The binder covered a surface made mostly of β-strands on the single-stranded DNA-binding protein from Glycocaulis, where arginines lay among aromatic, aliphatic and acidic side chains, with loops at the margins. The binder was a nanobody (VHH). All structures and outcomes described here were computed rather than measured.

Target sequence: MNKFIISGNLGADADIREREHNGETRHHAFIRVCSETYTGQKEGQPTYRKDWFSIAVFNQGLVSYLEKHCKKGAYVLVEGEMELRRVDEARDAAVETLYRVTQSNGSIELVNRAN

Starting nanobody: QVQLQESGGGLVQAGGSLRLSCAASERDEYIQGSGWFRQGPGKEREFAAAISYNGRSTYYADSVKGRFTISRDNDKNTVYLQMNSLKPDDTAVYYCAAILTFFEGETGSAEQYSYWGQGTQVTVSS

Predicted complex (target, then binder):
Amino acid sequence: MNKFIISGNLGADADIREREHNGETRHHAFIRVCSETYTGQKEGQPTYRKDWFSIAVFNQGLVSYLEKHCKKGAYVLVEGEMELRRVDEARDAAVETLYRVTQSNGSIELVNRAN
Amino acid sequence: QVQLQESGGGLVQAGGSLRLSCAASERDEYIQGSGWFRQGPGKEREFAAAISYNGRSTYYADSVKGRFTISRDNDKNTVYLQMNSLKPDDTAVYYCAAILTFFEGETGSAEQYSYWGQGTQVTVSS
């Protein structure tokens, strides 16, 4: 199984892209999600680490959903898969982790805030 | 794997203009931005300009701001650097680079870029 689950606020409206593939027009999107992780307390106040994730979205229905419903600041729950890509065989630090939501794997939803 | 090839370098007089091109060998749906770096004689490689894939965000080093313009044509998989009002200090090997993951706050950091071209020489004479 290869899965990620990330929730957080969108840092911008989705970046919608159009491209041709084998004569067909296809849409995909990138979203930026800011996830906060509790890291403890300092002087009685909670502390958090903010992590930014760039997530590629290739599912056509979800691209439409993002365009219509998910604006900057929206809180989302994203599930998908990771691809590890070696980008330079000569450098041992040249592996990129790519987050992706495909037609067959993953979801994106708006999350209503809890009480 | 994407390969980047620069072209358009050469010899130009001070005050002149050049346009560099950076062609990608194939489309990569994960490329989120592109940049230009340069390395002058005896200097470290330094940032010059960057552009997002959709073209809406551009960034420039202070040393080139107002003189250089980065642009892209996604239909041709090509990024351009228009260099105007060239100075001898602009003499360098210019490298094209691409970034696969969204970058935050470090568009000028070479280590954030995943693909690199081999470079093209620009020489600005007095």

Numbering ran sequentially along each chain, without an antibody scheme. Each mutant was built from and compared with the baseline, the best design up to that point.

The first mutant took on E to W at position 29, I to D at 31 and L to Y at 100, and the predicted result was weaker binding. In the baseline's CDR1, E29 formed a salt bridge with target R19 and lay against target F58, while I31 made a backbone hydrogen bond to target R17. In CDR3, L100 rested on target E96. The mutant could not be placed reliably, so lost charge pairing and crowding were only possible explanations. The starting design stayed.

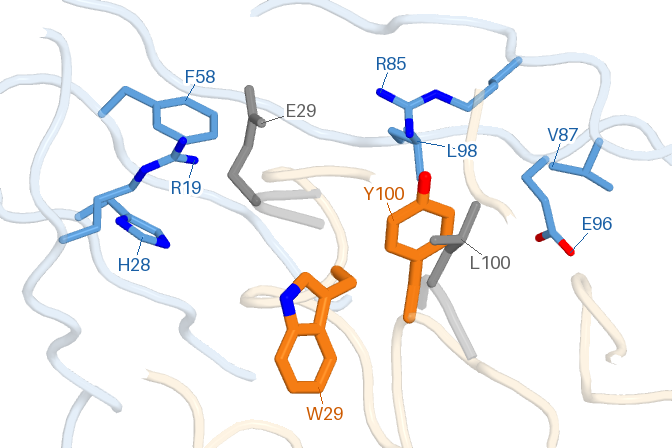
E to W at 29 and L to Y at 100, overlaid on the earlier pose, with old side chains gray, new ones orange, and target residues including R19, F58 and E96 blue. Only one of the repeated predictions is pictured each time, with dashes for its possible hydrogen bonds; the text follows the consensus of the predictions, so the two can differ.

With S to E at position 57, F to W at 102 and Q to K at 112, the binder was predicted to bind more tightly. In CDR2, S57 had made no lasting contact, whereas E57 formed a salt bridge with target R32. F102 had leaned on that arginine, and W102 made a backbone hydrogen bond to it. Position 112 stayed off the target, but binder F103 gained packing against target F53 and S54. The new charge pair plausibly helped, although no edit was tested alone. All three were carried forward.

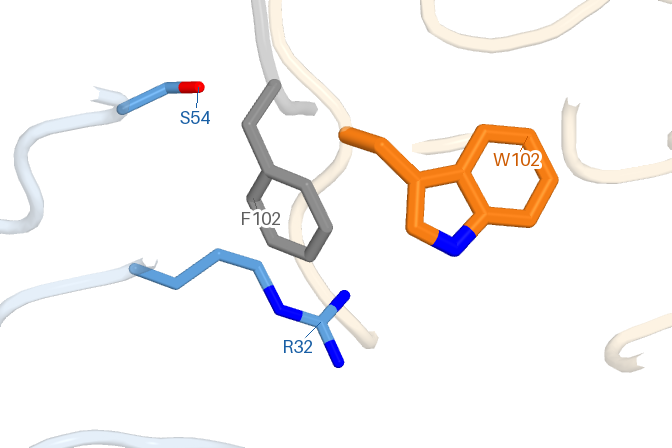
F to W at 102, beside target R32 and S54.

As for Y to S at position 30, I to V at 31 and E to S at 104, this mutant was predicted to bind far more loosely. Binder Y30 had nestled among target A56, F58, R85 and L98 and hydrogen-bonded to target E83 and R100. I31 had its backbone bond, and E104 only grazed target R32. No trustworthy pose emerged, but serine is too small to fill a tyrosine's place, making the lost ring a likely cause. The edits were dropped.

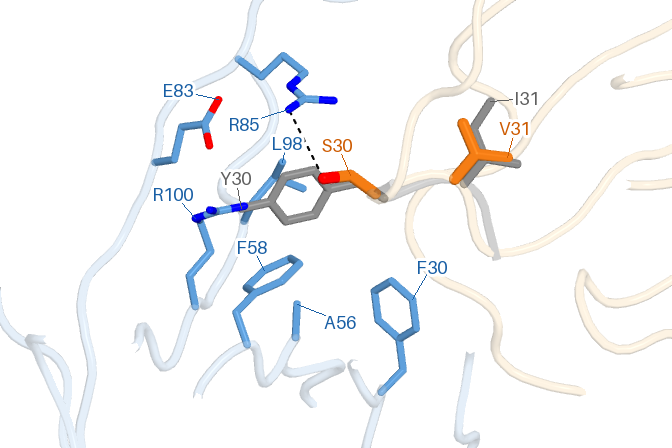
Y to S at 30 and I to V at 31, with target A56, F58, L98 and R100.

Modelled binding after S to N at position 34 and T to I at 107 was about the same. Neither position engaged the target steadily before or after, and the baseline stood.

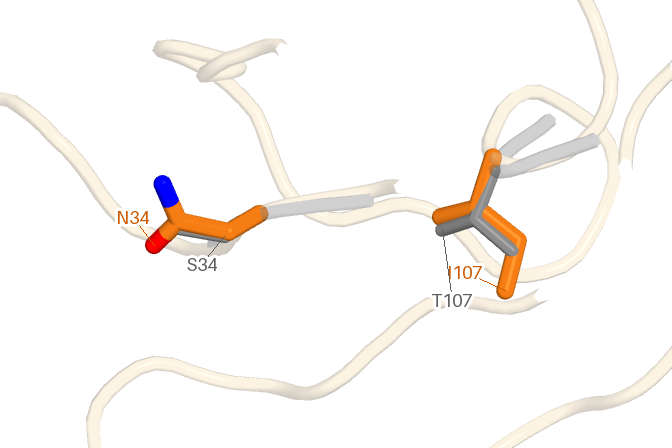
S to N at 34 and T to I at 107, with no target residue near enough to draw.

The mutant with Q to L at position 32 and N to D at 54 performed far worse than the baseline in the predictions. Binder Q32 had lain against target F30 and hydrogen-bonded to target S54, while binder N54 hydrogen-bonded to target D15. The new pose was uncertain, but leucine's side chain cannot hydrogen-bond, and an aspartate might have repelled D15. Neither edit was kept.

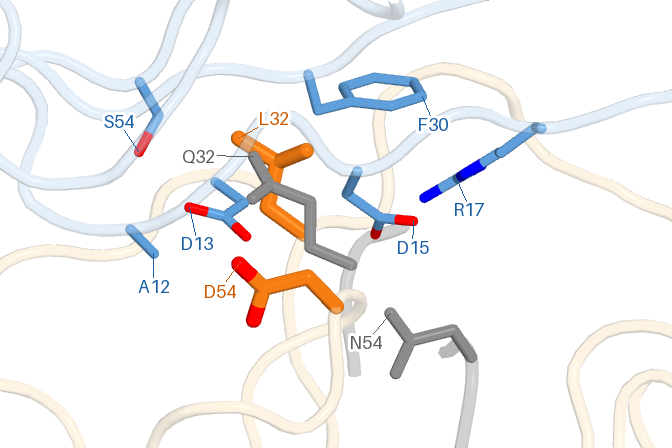
Q to L at 32 and N to D at 54, with target D15, R17, F30 and S54.

When the binder took on I to V at position 99 and E to I at 106, the computed result was essentially no change in binding. Both CDR3 positions lacked steady contacts in either form. Binder Y30 gained packing on target F30 without evident benefit, and the baseline remained.

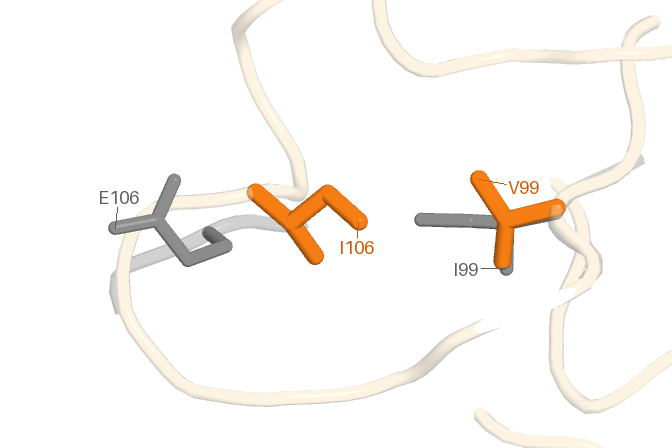
I to V at 99 and E to I at 106, with no target residue in drawing range.

With E to Y at position 29, Q to M at 32 and W to Y at 102, the binder was expected to bind less tightly. Y29 touched target R19, H28 and F58, but a hydrogen bond replaced the salt bridge to R19, and the backbone bond to target R17 disappeared. M32 stayed on target F30 without bonding to target S54, and Y102 traded the backbone bond to target R32 for packing. Binder N54 also lost its bond to target D15. The added packing apparently could not repay these polar losses, and the edits were discarded.

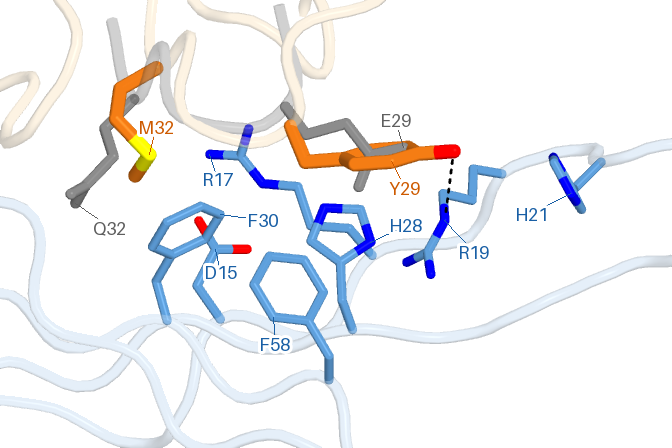
E to Y at 29 and Q to M at 32, with target R19, H28, F30 and F58.

For Y to V at position 30, I to Y at 31 and Q to W at 32, the prediction was much looser binding. No dependable pose was found. Valine removed the well-surrounded ring at 30, while bulky aromatics replaced residues that had bonded to target R17 and S54, probably spoiling the fit of CDR1. The baseline was unchanged.

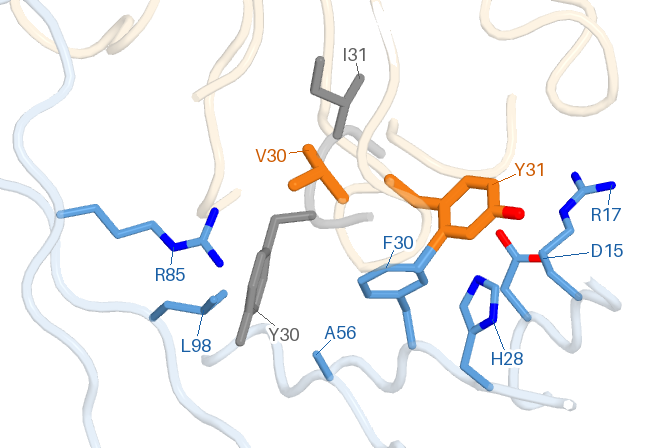
Y to V at 30 and I to Y at 31, with target R17, F30, A56 and L98.

Predicted binding after F to G at position 103 and E to I at 106 was stronger. F103 had pressed against target R32, W52, F53 and S54, yet G103 merely brushed R32 and W52, and I106 newly grazed R32. Elsewhere, binder E104 settled on target W52, binder S114 on target E96 and binder Y30 on target F30, although some other packing was lost. Glycine may have let CDR3 rearrange, a reading supported by the earlier neutral mutant containing I106. Both edits entered the baseline.

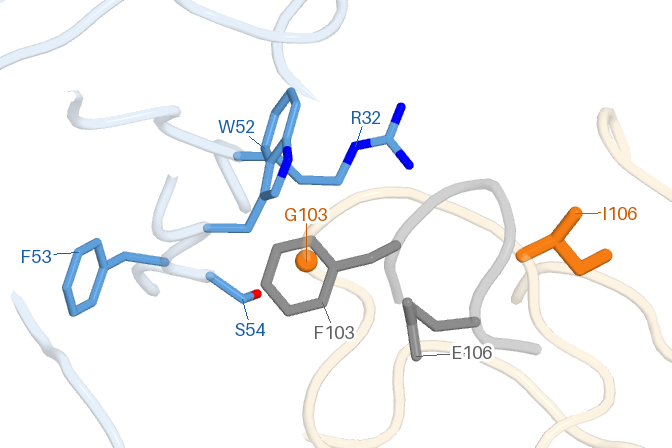
F to G at 103 and E to I at 106, with target R32, W52, F53 and S54.

Against the target, the mutant with Q to Y at position 32 and W to Q at 102 was computed to perform worse. Y32 stayed on target F30 and gained packing and a hydrogen bond with target R32, but lost the bond to target S54. W102 had lightly touched both R32 and S54, while Q102 reached only S54. These contacts did not clearly explain the decline, and the edits were set aside.

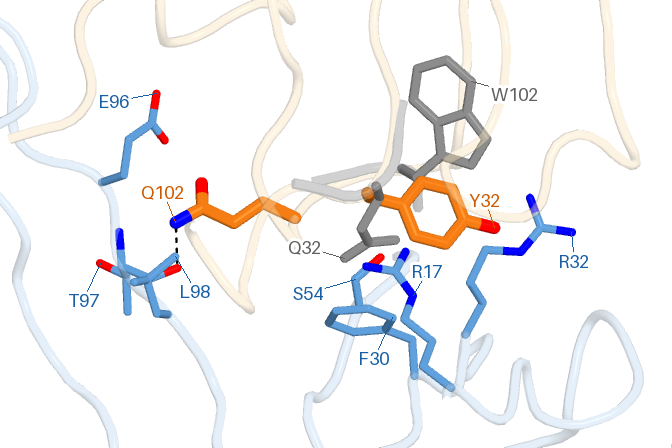
Q to Y at 32 and W to Q at 102, with target F30, R32 and S54.

Giving the binder N to G at position 54, L to Y at 100 and G to A at 103 led to a large predicted loss of binding. N54 had bonded to target D15, L100 had rested on target E96 and L98, and G103 had skimmed target R32 and W52. Without a credible pose, a missing hydrogen bond, an oversized ring and a stiffer loop all remained possible causes. The baseline held.

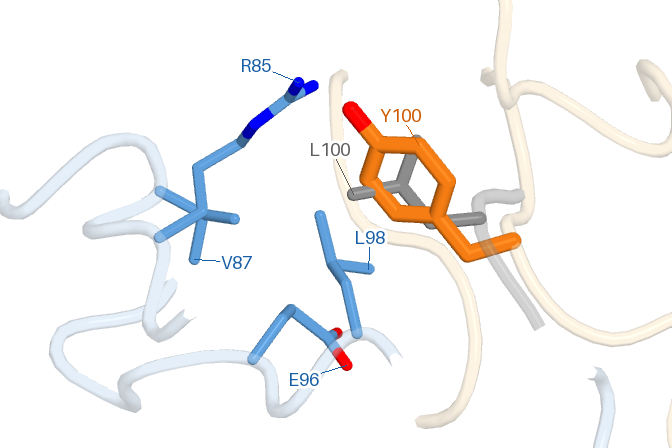
L to Y at 100, overlaid on the earlier pose, with target R85, V87, E96 and L98.

With Y to K at position 113 and Y to D at 115, the modelled binder appeared to bind far less tightly. Y113 had no stable contact, but Y115 had hydrogen-bonded to target R85 and covered target V87. The mutant's placement was unresolved. Aspartate would be a poor partner for nonpolar V87, and either edit might have disturbed the base of CDR3. Both were dropped.

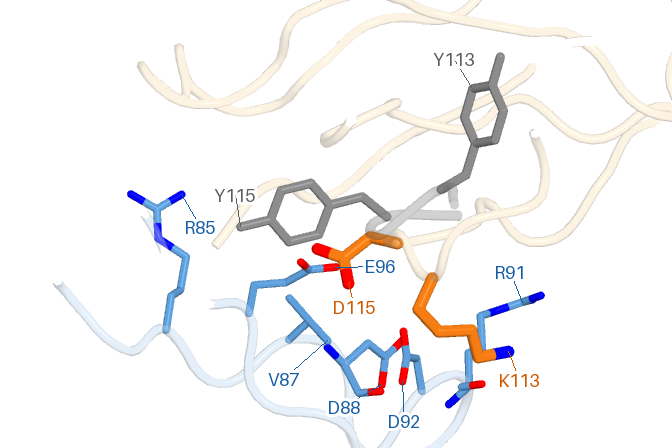
Y to K at 113 and Y to D at 115, overlaid on the earlier pose, with target R85, V87 and D88.

As for S to N at position 34, I to D at 106 and Y to F at 115, this mutant was predicted to bind more tightly. Position 34 still made no steady contact, and the light touch at 106 moved from target R32 to W52. F115 gave up the hydrogen bond to target R85 but lay against both R85 and V87, suggesting that the ring mattered more than the hydroxyl. Binder Q32 switched its hydrogen bond from target S54 to R17. The three edits were kept, with credit unresolved among them.

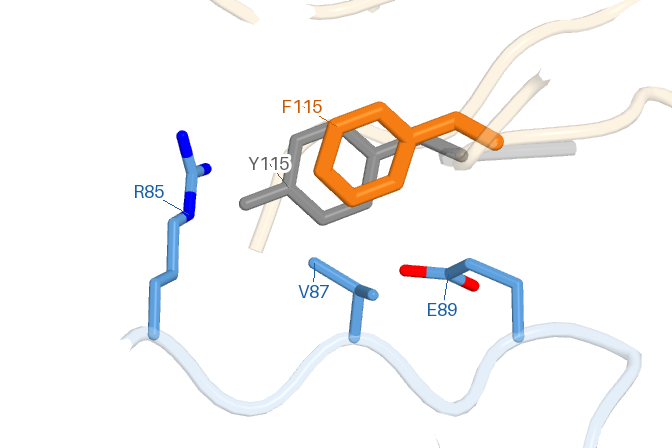
Y to F at 115, with target R85, V87 and E89.

Computed binding after D to Y at position 28, Q to N at 32 and D to S at 106 was weaker. The salt bridge from D28 to target R85 became a hydrogen bond from Y28. The shorter N32 kept target R17 and F30 but no longer reached target S54, and S106 lost touch with target W52. Binder Q1 and F115 also lost contacts with target R86 and R85, respectively. Reduced charge pairing and reach may both have mattered, and the baseline stayed.

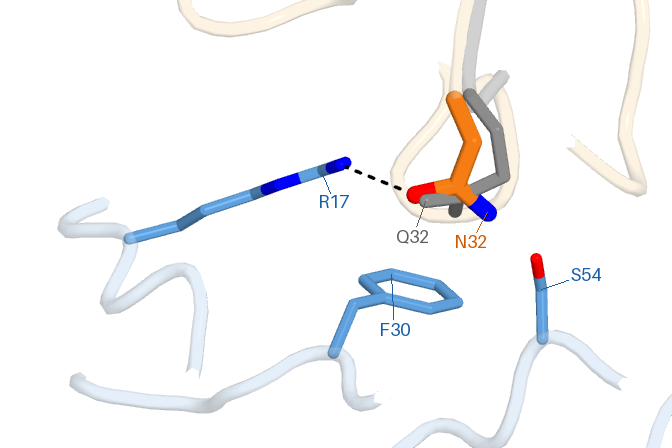
Q to N at 32, with target R17, F30 and S54.

The mutant with I to V at position 99 and S to R at 109 performed better than the baseline in the predictions. Neither position contacted the target steadily before or after, so the contacts did not explain the gain. Both edits were kept.

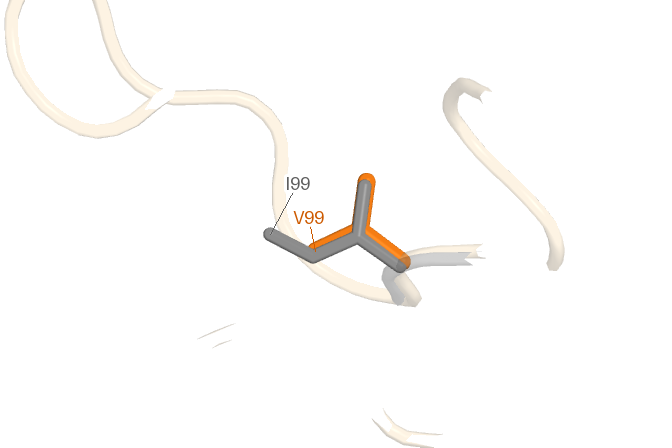
I to V at 99, with no target residue close enough to show.

That mutant was the best design overall, predicted to bind far better than the start, with moderate confidence in its modelled interface. It differed from the start by carrying N34, E57, V99, W102, G103, D106, R109, K112 and F115.

Final nanobody: QVQLQESGGGLVQAGGSLRLSCAASERDEYIQGNGWFRQGPGKEREFAAAISYNGRETYYADSVKGRFTISRDNDKNTVYLQMNSLKPDDTAVYYCAAVLTWGEGDTGRAEKYSFWGQGTQVTVSS

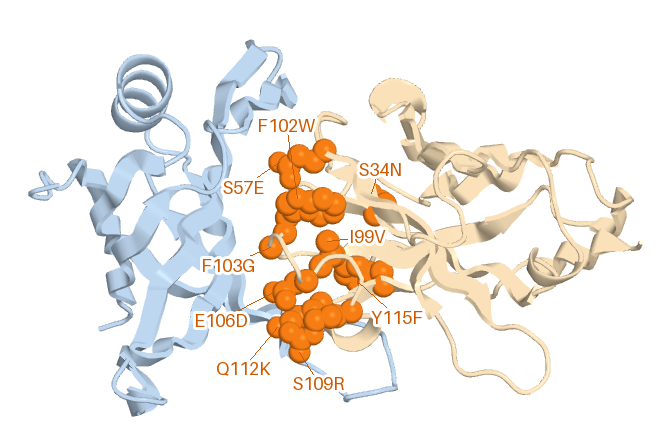
The whole final complex, with the target pale blue, the binder pale orange and side chains that differ from the start as orange spheres.

Because edits always came in groups, the preferences at single positions were inferences. The predictions favored an intact CDR1 core, with tyrosine at 30 against target F30, A56, F58, L98 and R100, backbone bonds from 29 and 31 to target R17, and a long, polar glutamine at 32. They also favored acidic side chains facing the target's arginines, with binder D28 at R85, E29 near R19 and E57 at R32, and a neutral asparagine at 54 beside target D15.

In CDR3, the favored designs had leucine at 100 against target E96, tryptophan at 102 by target R32, a flexible glycine at 103, and an aromatic ring at 115 over target V87. The predictions weighed against mutants that shrank binder Y30, replaced Q32 or N54, exchanged the CDR1 acids for aromatics, enlarged L100 to tyrosine or put an acid at 115.